Target, a Nif11 domain-containing protein from Nostocales (possibly one domain of it): MAASKFDDTLAAIELNAARKLNWDYKQFKECFSFTVNQEAIEIAPKKIQLQESELQTLKQALLDYGFQYKKTVNDFILVFEQDVELR

Starting binder, a nanobody (VHH): QVQLVESGGGLVQAGGSLRLSCAVSGRTSGTVSVGWFRQAPGKEREFVATIVWILGKTLYADSVKGRFTISRDTAKNMVFLQMNSLKIEDTALYYCAVRGPPARGRSYTAEAYDYWGQGTQVTVSS

Predicted structure:
Amino acid sequence: MAASKFDDTLAAIELNAARKLNWDYKQFKECFSFTVNQEAIEIAPKKIQLQESELQTLKQALLDYGFQYKKTVNDFILVFEQDVELR
Amino acid sequence: QVQLVESGGGLVQAGGSLRLSCAVSGRTSGTVSVGWFRQAPGKEREFVATIVWILGKTLYADSVKGRFTISRDTAKNMVFLQMNSLKIEDTALYYCAVRGPPARGRSYTAEAYDYWGQGTQVTVSS
């Protein structure tokens, strides 16, 4: 088996989120934009509104990687920071 | 599933510098963090430094803060530990370790890490 690359970690987080939502991965990528900086992963829905159950599922998917939902900015950008209990 | 190989250890005089490397291979997608730990004879494995893979954010043990720097090269699947101003007390077998999902525990506890290398010896002489 060929070695996996570390730089695929964002893709793995996205895939985990799609799987937990039970969405096709291509569909998921069309509906969300992920941005990463030194403090947070920011997730912006594109042309969709999340139902509460979907939002809770997305929160759990990020928590698997040690990121906890902290706030929503500009009314739609979900901000996830490293979970204090998992630092 | 994940293989880790440390290198760069050796004998160095106190006050000197050494750079450790950790080559990570296998199923490394989804890596949450990569850390360095060390173990001196007769002592428990001790946290040294960790880096959160996707963010690049670092955390250091107080005993090495300001002297050691952890870094990563995501293209090469490499993690490094630059060790400066080495002290005799830094003598230990140094391990790198990978923390995968689902994340559990604190990044400075050995039990939070799922995969470990065999270690590379660092010996600091007076």
């Amino acid at each position: 088996m060929a070695a996996s690359k570390f730089d695929d970690t964002l893709a793995a987080i996205e895939l985990n989120a799609a799987r937990k939502l039970n969405w096709d991965y291509k569909q998921f990528k069309e509906c969300f934009s992920f941005t990463v900086n030194q403090e947070a992963i920011e997730i912006a829905p594109k042309k969709i509104q999340l139902q509460e159950s979907e939002l809770q599922t997305l929160k759990q998917a990020l928590l698997d990687y040690g990121f906890q939902y902290k706030k929503t900015v500009n009314d739609f950008i979900l901000v996830f920071e490293q979970d204090v209990e998992l630092r | 599933q994940v293989q880790l190989v440390e290198s760069g250890g050796g004998l160095v005089q106190a006050g000197g510098s050494l750079r450790l490397s950790c080559a990570v291979s296998g199923r490394t997608s989804g890596t949450v963090s990569v850390g360095w730990f060390r173990q001196a004879p007769g002592k428990e494995r001790e946290f040294v430094a960790t880096i959160v893979w996707i963010l690049g954010k670092t955390l250091y043990a107080d005993s090495v803060k300001g002297r050691f720097t952890i870094s990563r090269d995501t293209a090469k699947n490499m993690v490094f530990l630059q060790m400066n101003s080495l002290k005799i007390e830094d003598t230990a077998l140094y391990y790198c370790a990978v923390r995968g999902p689902p994340a559990r525990g604190r990044s400075y506890t050995a039990e939070a890490y799922d995969y470990w290398g065999q270690g590379t010896q660092v010996t600091v002489s007076s």

The site combined three parts of the target: helical residues including Thr9, Leu10, Asp64 and Tyr65; a largely hydrophobic patch around Val36, Ala40, Ile41 and Phe67, with Glu39 at its edge; and the C-terminal loop from Gln82 to Arg87. In the starting design, the binder's CDR1 lay against the target's Ser4 and Tyr65, CDR2 covered the hydrophobic patch, and CDR3 reached from Asp64 to the C-terminal loop. Numbering is sequential along each chain and follows no antibody scheme. All structures and binding effects described here were computed, not measured.

Binding to the target under S107A was predicted to improve. In CDR3, Ser107 had formed a backbone hydrogen bond with the target's Arg87, whereas alanine only grazed the target's Val84. Farther away, the binder's Trp53 left the target's Thr9, while Ser29 and Thr31 in CDR1 gained backbone hydrogen bonds to the target's Tyr65 and Thr9. The benefit may therefore have come from a resettling of the whole binder. This mutant became the best design so far.

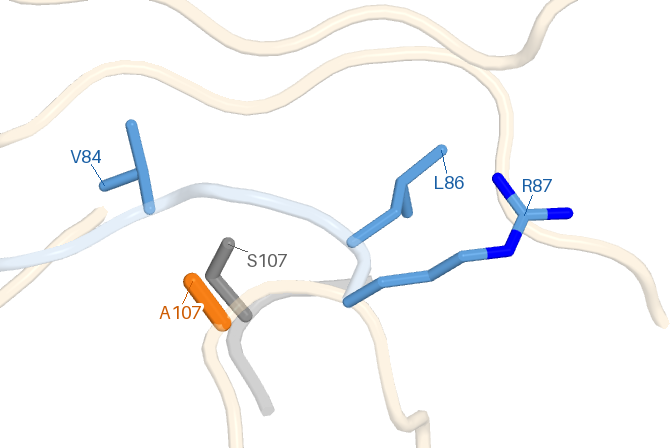
S107A is shown near the target's Val84, Leu86 and Arg87, with the old side chain gray, the new one orange and target residues blue. Each close-up shows one of several predicted models, with close polar atoms joined by dashes; the description keeps to bonds found in a majority of the models.

Against the best design so far, the CDR1 mutant G26W/R27V/T31Y was predicted to bind far worse. Gly26 had made no lasting contact, Arg27 had rested on the target's Met1, and Thr31 had supplied the backbone bond to the target's Thr9. The mutant could not be placed reliably on the target. Two new aromatic rings might have distorted the loop, but no single replacement could be blamed.

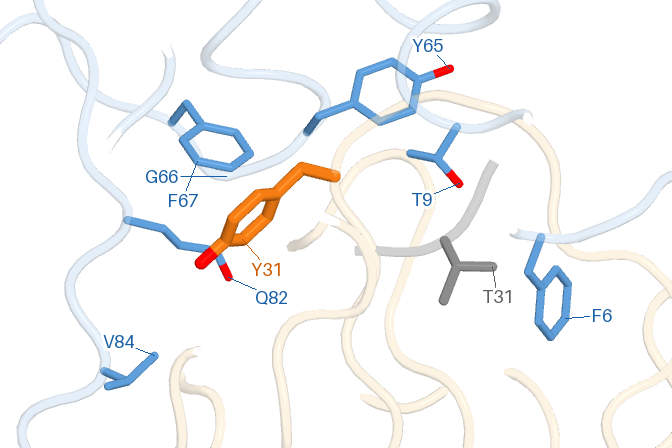
T31Y is laid onto the earlier design's pose near the target's Phe6, Thr9, Tyr65 and Phe67.

V52T, in CDR2, strengthened predicted binding. Valine had packed against the target's Gln82. Threonine, nearly the same shape but with a hydroxyl in place of one methyl, kept that packing, added a hydrogen bond to Gln82 and also reached the target's Val84. The new bond apparently outweighed packing lost at the binder's Ile54, Lys57 and Leu59. The replacement was carried forward.

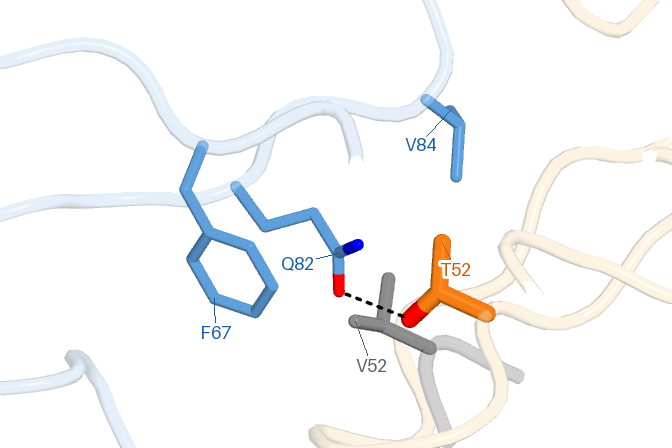
V52T is shown with the target's Phe67, Gln82 and Val84.

The L59G/R99L/E111G mutant was expected to be better able to bind the target. In CDR2, Leu59 had lain on the target's Val84 and Glu85, while glycine hardly met Val84. In CDR3, Arg99 had only brushed the target's Val84 and Leu86, but leucine packed against Leu86, as the binder's Val32 and Ala107 now did too. Position 111 had no steady contact before or after. A hydrophobic cluster around Leu86 was a plausible source of the gain, although the replacements were not tested separately. All three were kept.

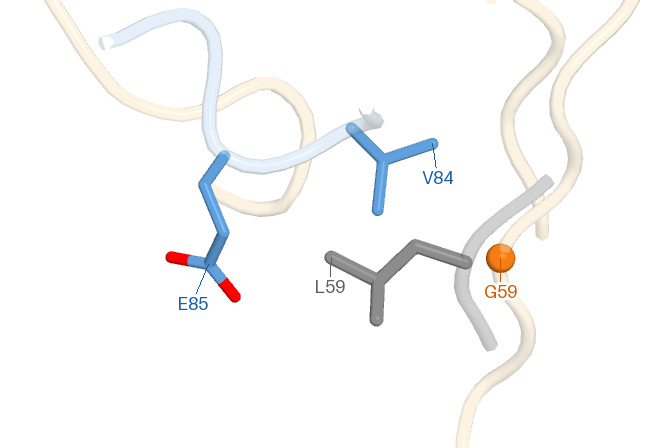
L59G is shown beside the target's Val84 and Glu85.

Under T31H/I54Q/Y108R, modelled binding was greatly impaired. Histidine lost the bond from Thr31 to the target's Thr9 and made only glancing contact with Tyr65. In CDR2, Ile54 had sat among the target's Thr9, Val36, Ile41 and Phe67; glutamine gave up Val36 and Ile41, touched Ile13 and hydrogen-bonded to Gln82. In CDR3, arginine turned the packing of Tyr108 on the target's Glu85 into a salt bridge. The binder's framework Thr74 also left the target's Phe6. The new polar contacts seemingly did not repay these losses, and the mutant was dropped.

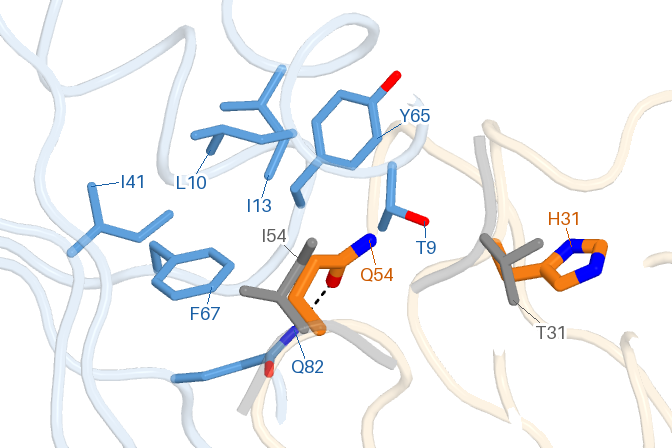
I54Q and T31H are shown among the target's Thr9, Ile13, Ile41, Tyr65, Phe67 and Gln82.

Compared with the best design so far, P101M/P102H/A107L came out much weaker in the prediction, with no dependable bound arrangement. These CDR3 positions had packed on the target's Tyr65, Asp64 and Leu86, respectively. Proline restricts the backbone, so removing two may have loosened the loop, and leucine may have been too large for the place alanine filled.

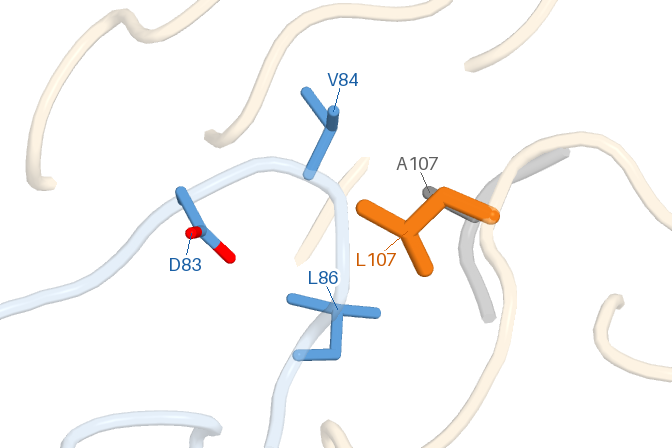
A107L is laid onto the earlier design's pose beside the target's Asp83, Val84 and Leu86.

I54M sharply weakened predicted binding. Methionine retained the target's Val36, Ile41 and Phe67 but traded Thr9 for Phe6 and Leu10. CDR1 shifted as well: Ser29 moved from the target's Tyr65 to Asp8 and Thr9, Thr31 lost its backbone bond, and Val32 left the target's Leu86. Hydrophobicity alone was thus insufficient. Methionine and glutamine both reach farther than isoleucine, suggesting that this patch suited a compact, branched side chain.

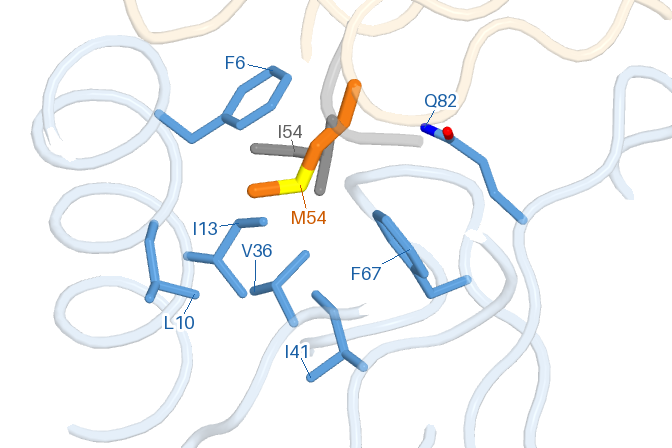
I54M is shown among the target's Phe6, Leu10, Val36, Ile41 and Phe67.

The G59D replacement was thought to leave the binder far less able to bind. Aspartate pressed on the target's Val84, which glycine had scarcely reached, and the binder's Ser29 exchanged its bond to the target's Tyr65 for packing on Asp8. A carboxylate is a poor partner for valine, so the added contact may have been a liability.

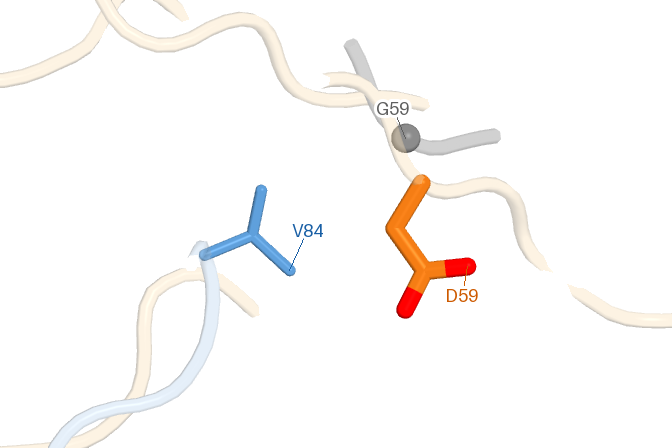
G59D is shown next to the target's Val84.

Binding under T52V was predicted to be severely impaired. Restoring valine removed the hydroxyl that bonded to the target's Gln82, and no trustworthy complex emerged. Valine had been tolerated earlier, so the current design seemed to depend more heavily on this bond. The two opposite replacements at this position both favored threonine.

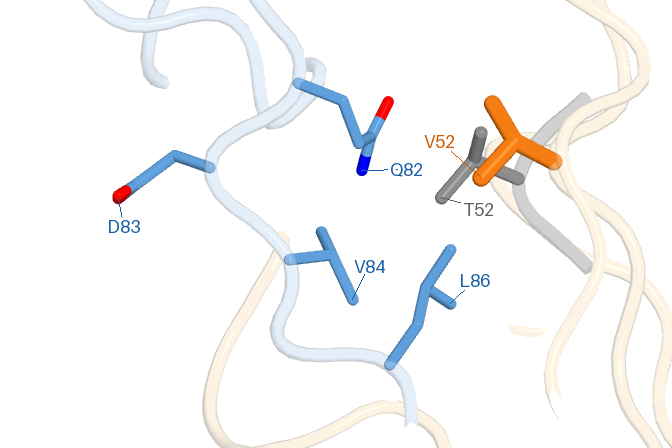
T52V is shown with the target's Gln82, Asp83, Val84 and Leu86.

Set against the best design so far, L55R was computed to be far worse, and its position on the target was uncertain. In CDR2, Leu55 had packed on the target's Glu39, Ala40 and Phe67. Although an acid lay nearby, the binder's Lys57 already paired with it, and a charged group probably suited the alanine and phenylalanine poorly.

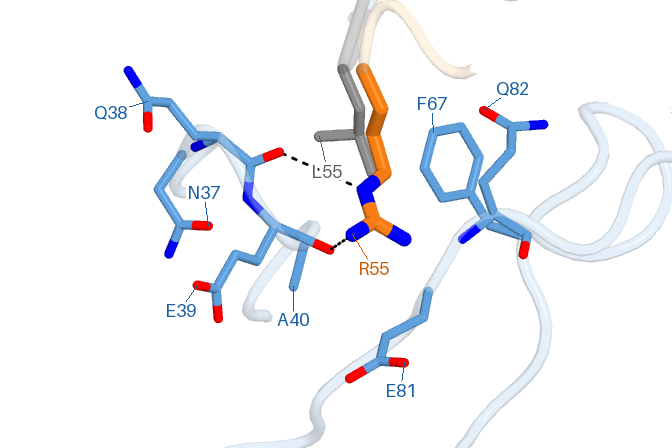
L55R is shown near the target's Gln38, Glu39, Ala40 and Phe67.

R106W, in CDR3, weakened binding in the model. Arg106 had formed a salt bridge with the target's Glu85 while lying close to the like-charged Arg87. Tryptophan packed on both, removing the possible repulsion along with the bridge. The net loss suggested that the attraction mattered more.

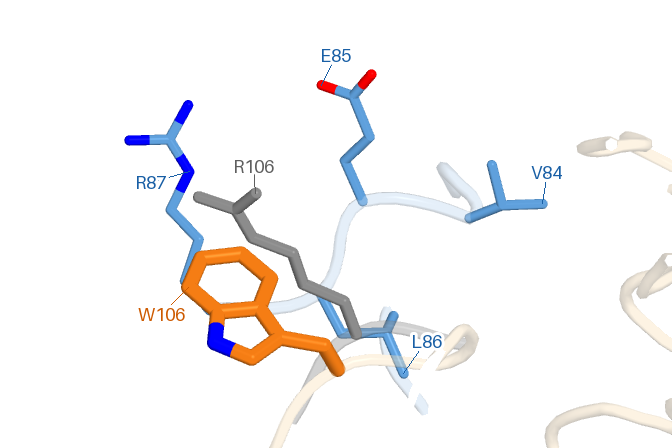
R106W is shown against the target's Val84, Glu85, Leu86 and Arg87.

The G59S mutant was expected to be much less able to bind the target. Serine, like aspartate, packed on the target's Val84, and the binder's Ser29 again moved from the target's Tyr65 to Asp8. The binder also lost the Thr31 backbone bond and the contact of Val32 with the target's Leu86. Because serine is neutral, charge could not explain both results. Leucine had occupied this position in earlier designs, but the current pose appeared not to tolerate even a small polar side chain there.

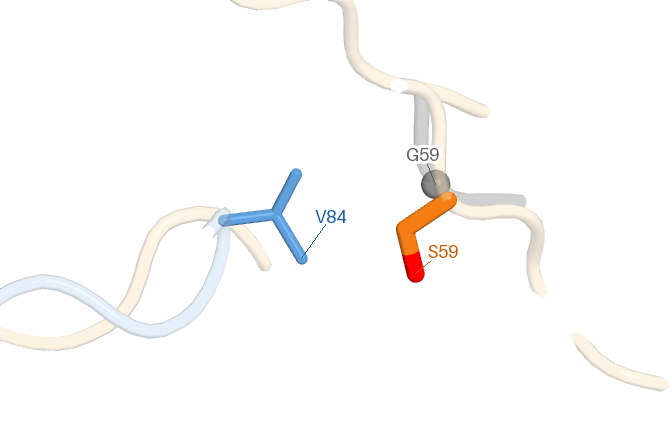
G59S is shown next to the target's Val84.

With T52Y/T58W/P101I, predicted binding was heavily impaired, and no convincing bound structure was found. Tyrosine displaced the small threonine bonded to the target's Gln82, tryptophan replaced a CDR2 threonine that had skimmed Val84, and isoleucine replaced the proline on the target's Tyr65. Crowding against the C-terminal loop was one possible cause, and a looser CDR3 another.

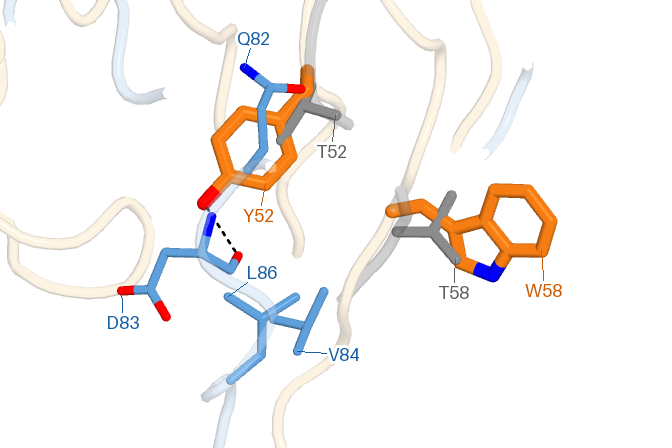
T52Y and T58W are shown near the target's Gln82, Asp83, Val84 and Leu86.

Relative to the best design so far, T50S/K57Y/L99E was predicted to bind far more weakly, again without a reliable placement. Thr50 in CDR2 had only lightly touched the target's Val84. Tyrosine, however, could not reproduce the salt bridge from Lys57 to the target's Glu39, and glutamate put a charge where Leu99 had met the target's Leu86. Either change could have been costly.

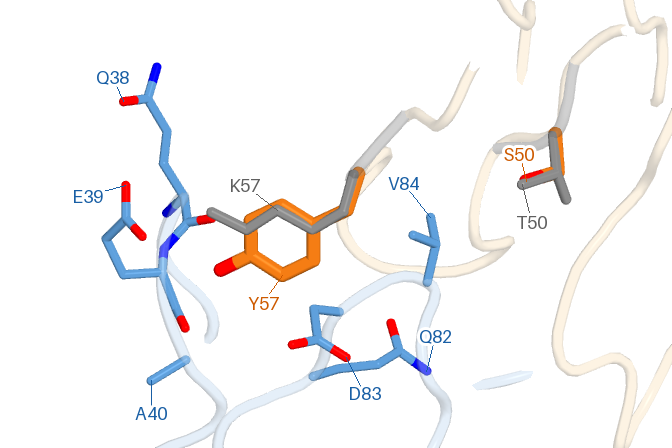
K57Y and T50S are laid onto the earlier design's pose near the target's Glu39, Ala40, Gln82 and Val84.

R106L weakened predicted binding. Like tryptophan, leucine packed on the target's Glu85 and Arg87 but could form no salt bridge. An aromatic and an aliphatic side chain had now given the same outcome, supporting the inference that the positive charge was what this position contributed.

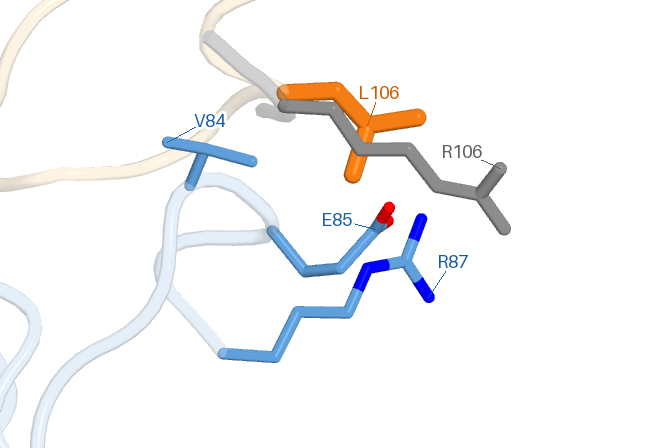
R106L is shown with the target's Val84, Glu85 and Arg87.

The CDR3 mutant L99D/G105N/Y108I was thought to be far less capable of binding, and it could not be positioned with confidence. Leu99 had packed on the target's Leu86, Gly105 had made faint contact with Glu85 and Leu86, and Tyr108 had lain on Glu85. Both mutants with an acid at position 99 fared badly, consistent with a preference for a nonpolar partner for Leu86, although each carried other replacements.

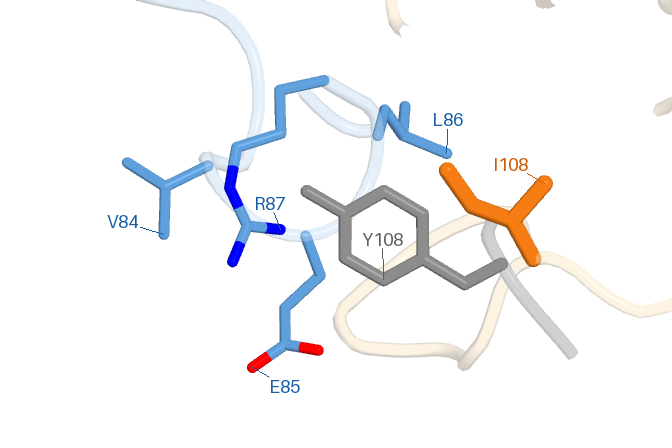
Y108I is shown beside the target's Val84, Glu85, Leu86 and Arg87.

The best design overall carried V52T/L59G/R99L/S107A/E111G. It was predicted to bind far better than the starting nanobody, and its interface was modelled with confidence.

Final sequence: QVQLVESGGGLVQAGGSLRLSCAVSGRTSGTVSVGWFRQAPGKEREFVATITWILGKTGYADSVKGRFTISRDTAKNMVFLQMNSLKIEDTALYYCAVLGPPARGRAYTAGAYDYWGQGTQVTVSS

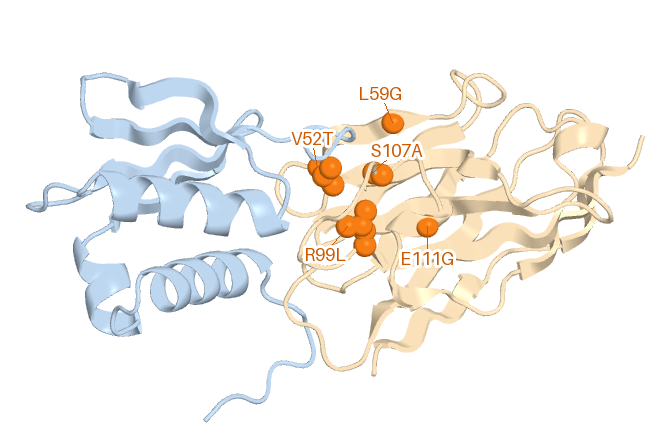
The whole final complex is shown with the target pale blue, the binder pale orange and the side chains that differ from the start as orange spheres.

For this target, the predictions favored close fit and a few well-placed polar groups. In the binder, single replacements gave the clearest support to compact Ile54 and nonpolar Leu55 on the patch around the target's Phe67, the hydroxyl of Thr52 at the target's Gln82, glycine at position 59 beside the target's Val84, and positively charged Arg106 opposite the target's Glu85. Alanine was preferred to serine at position 107, and it joined Val32 and Leu99 in a hydrophobic group around the target's Leu86.

Other features accompanied the favored pose without being tested alone: backbone bonds from the binder's Ser29, Thr31 and Ala103 to the target's Tyr65, Thr9 and Asp64, the prolines at 101 and 102, the salt bridge from Lys57 to the target's Glu39, and Tyr108 on the target's Glu85. The predictions argued against longer side chains at 54, a charge at 55, polar side chains at 59, and removal of the hydroxyl at 52 or the charge at 106. Less certainly, they disfavored acids at 99 and bulky additions to CDR1 or beside the target's C-terminal loop.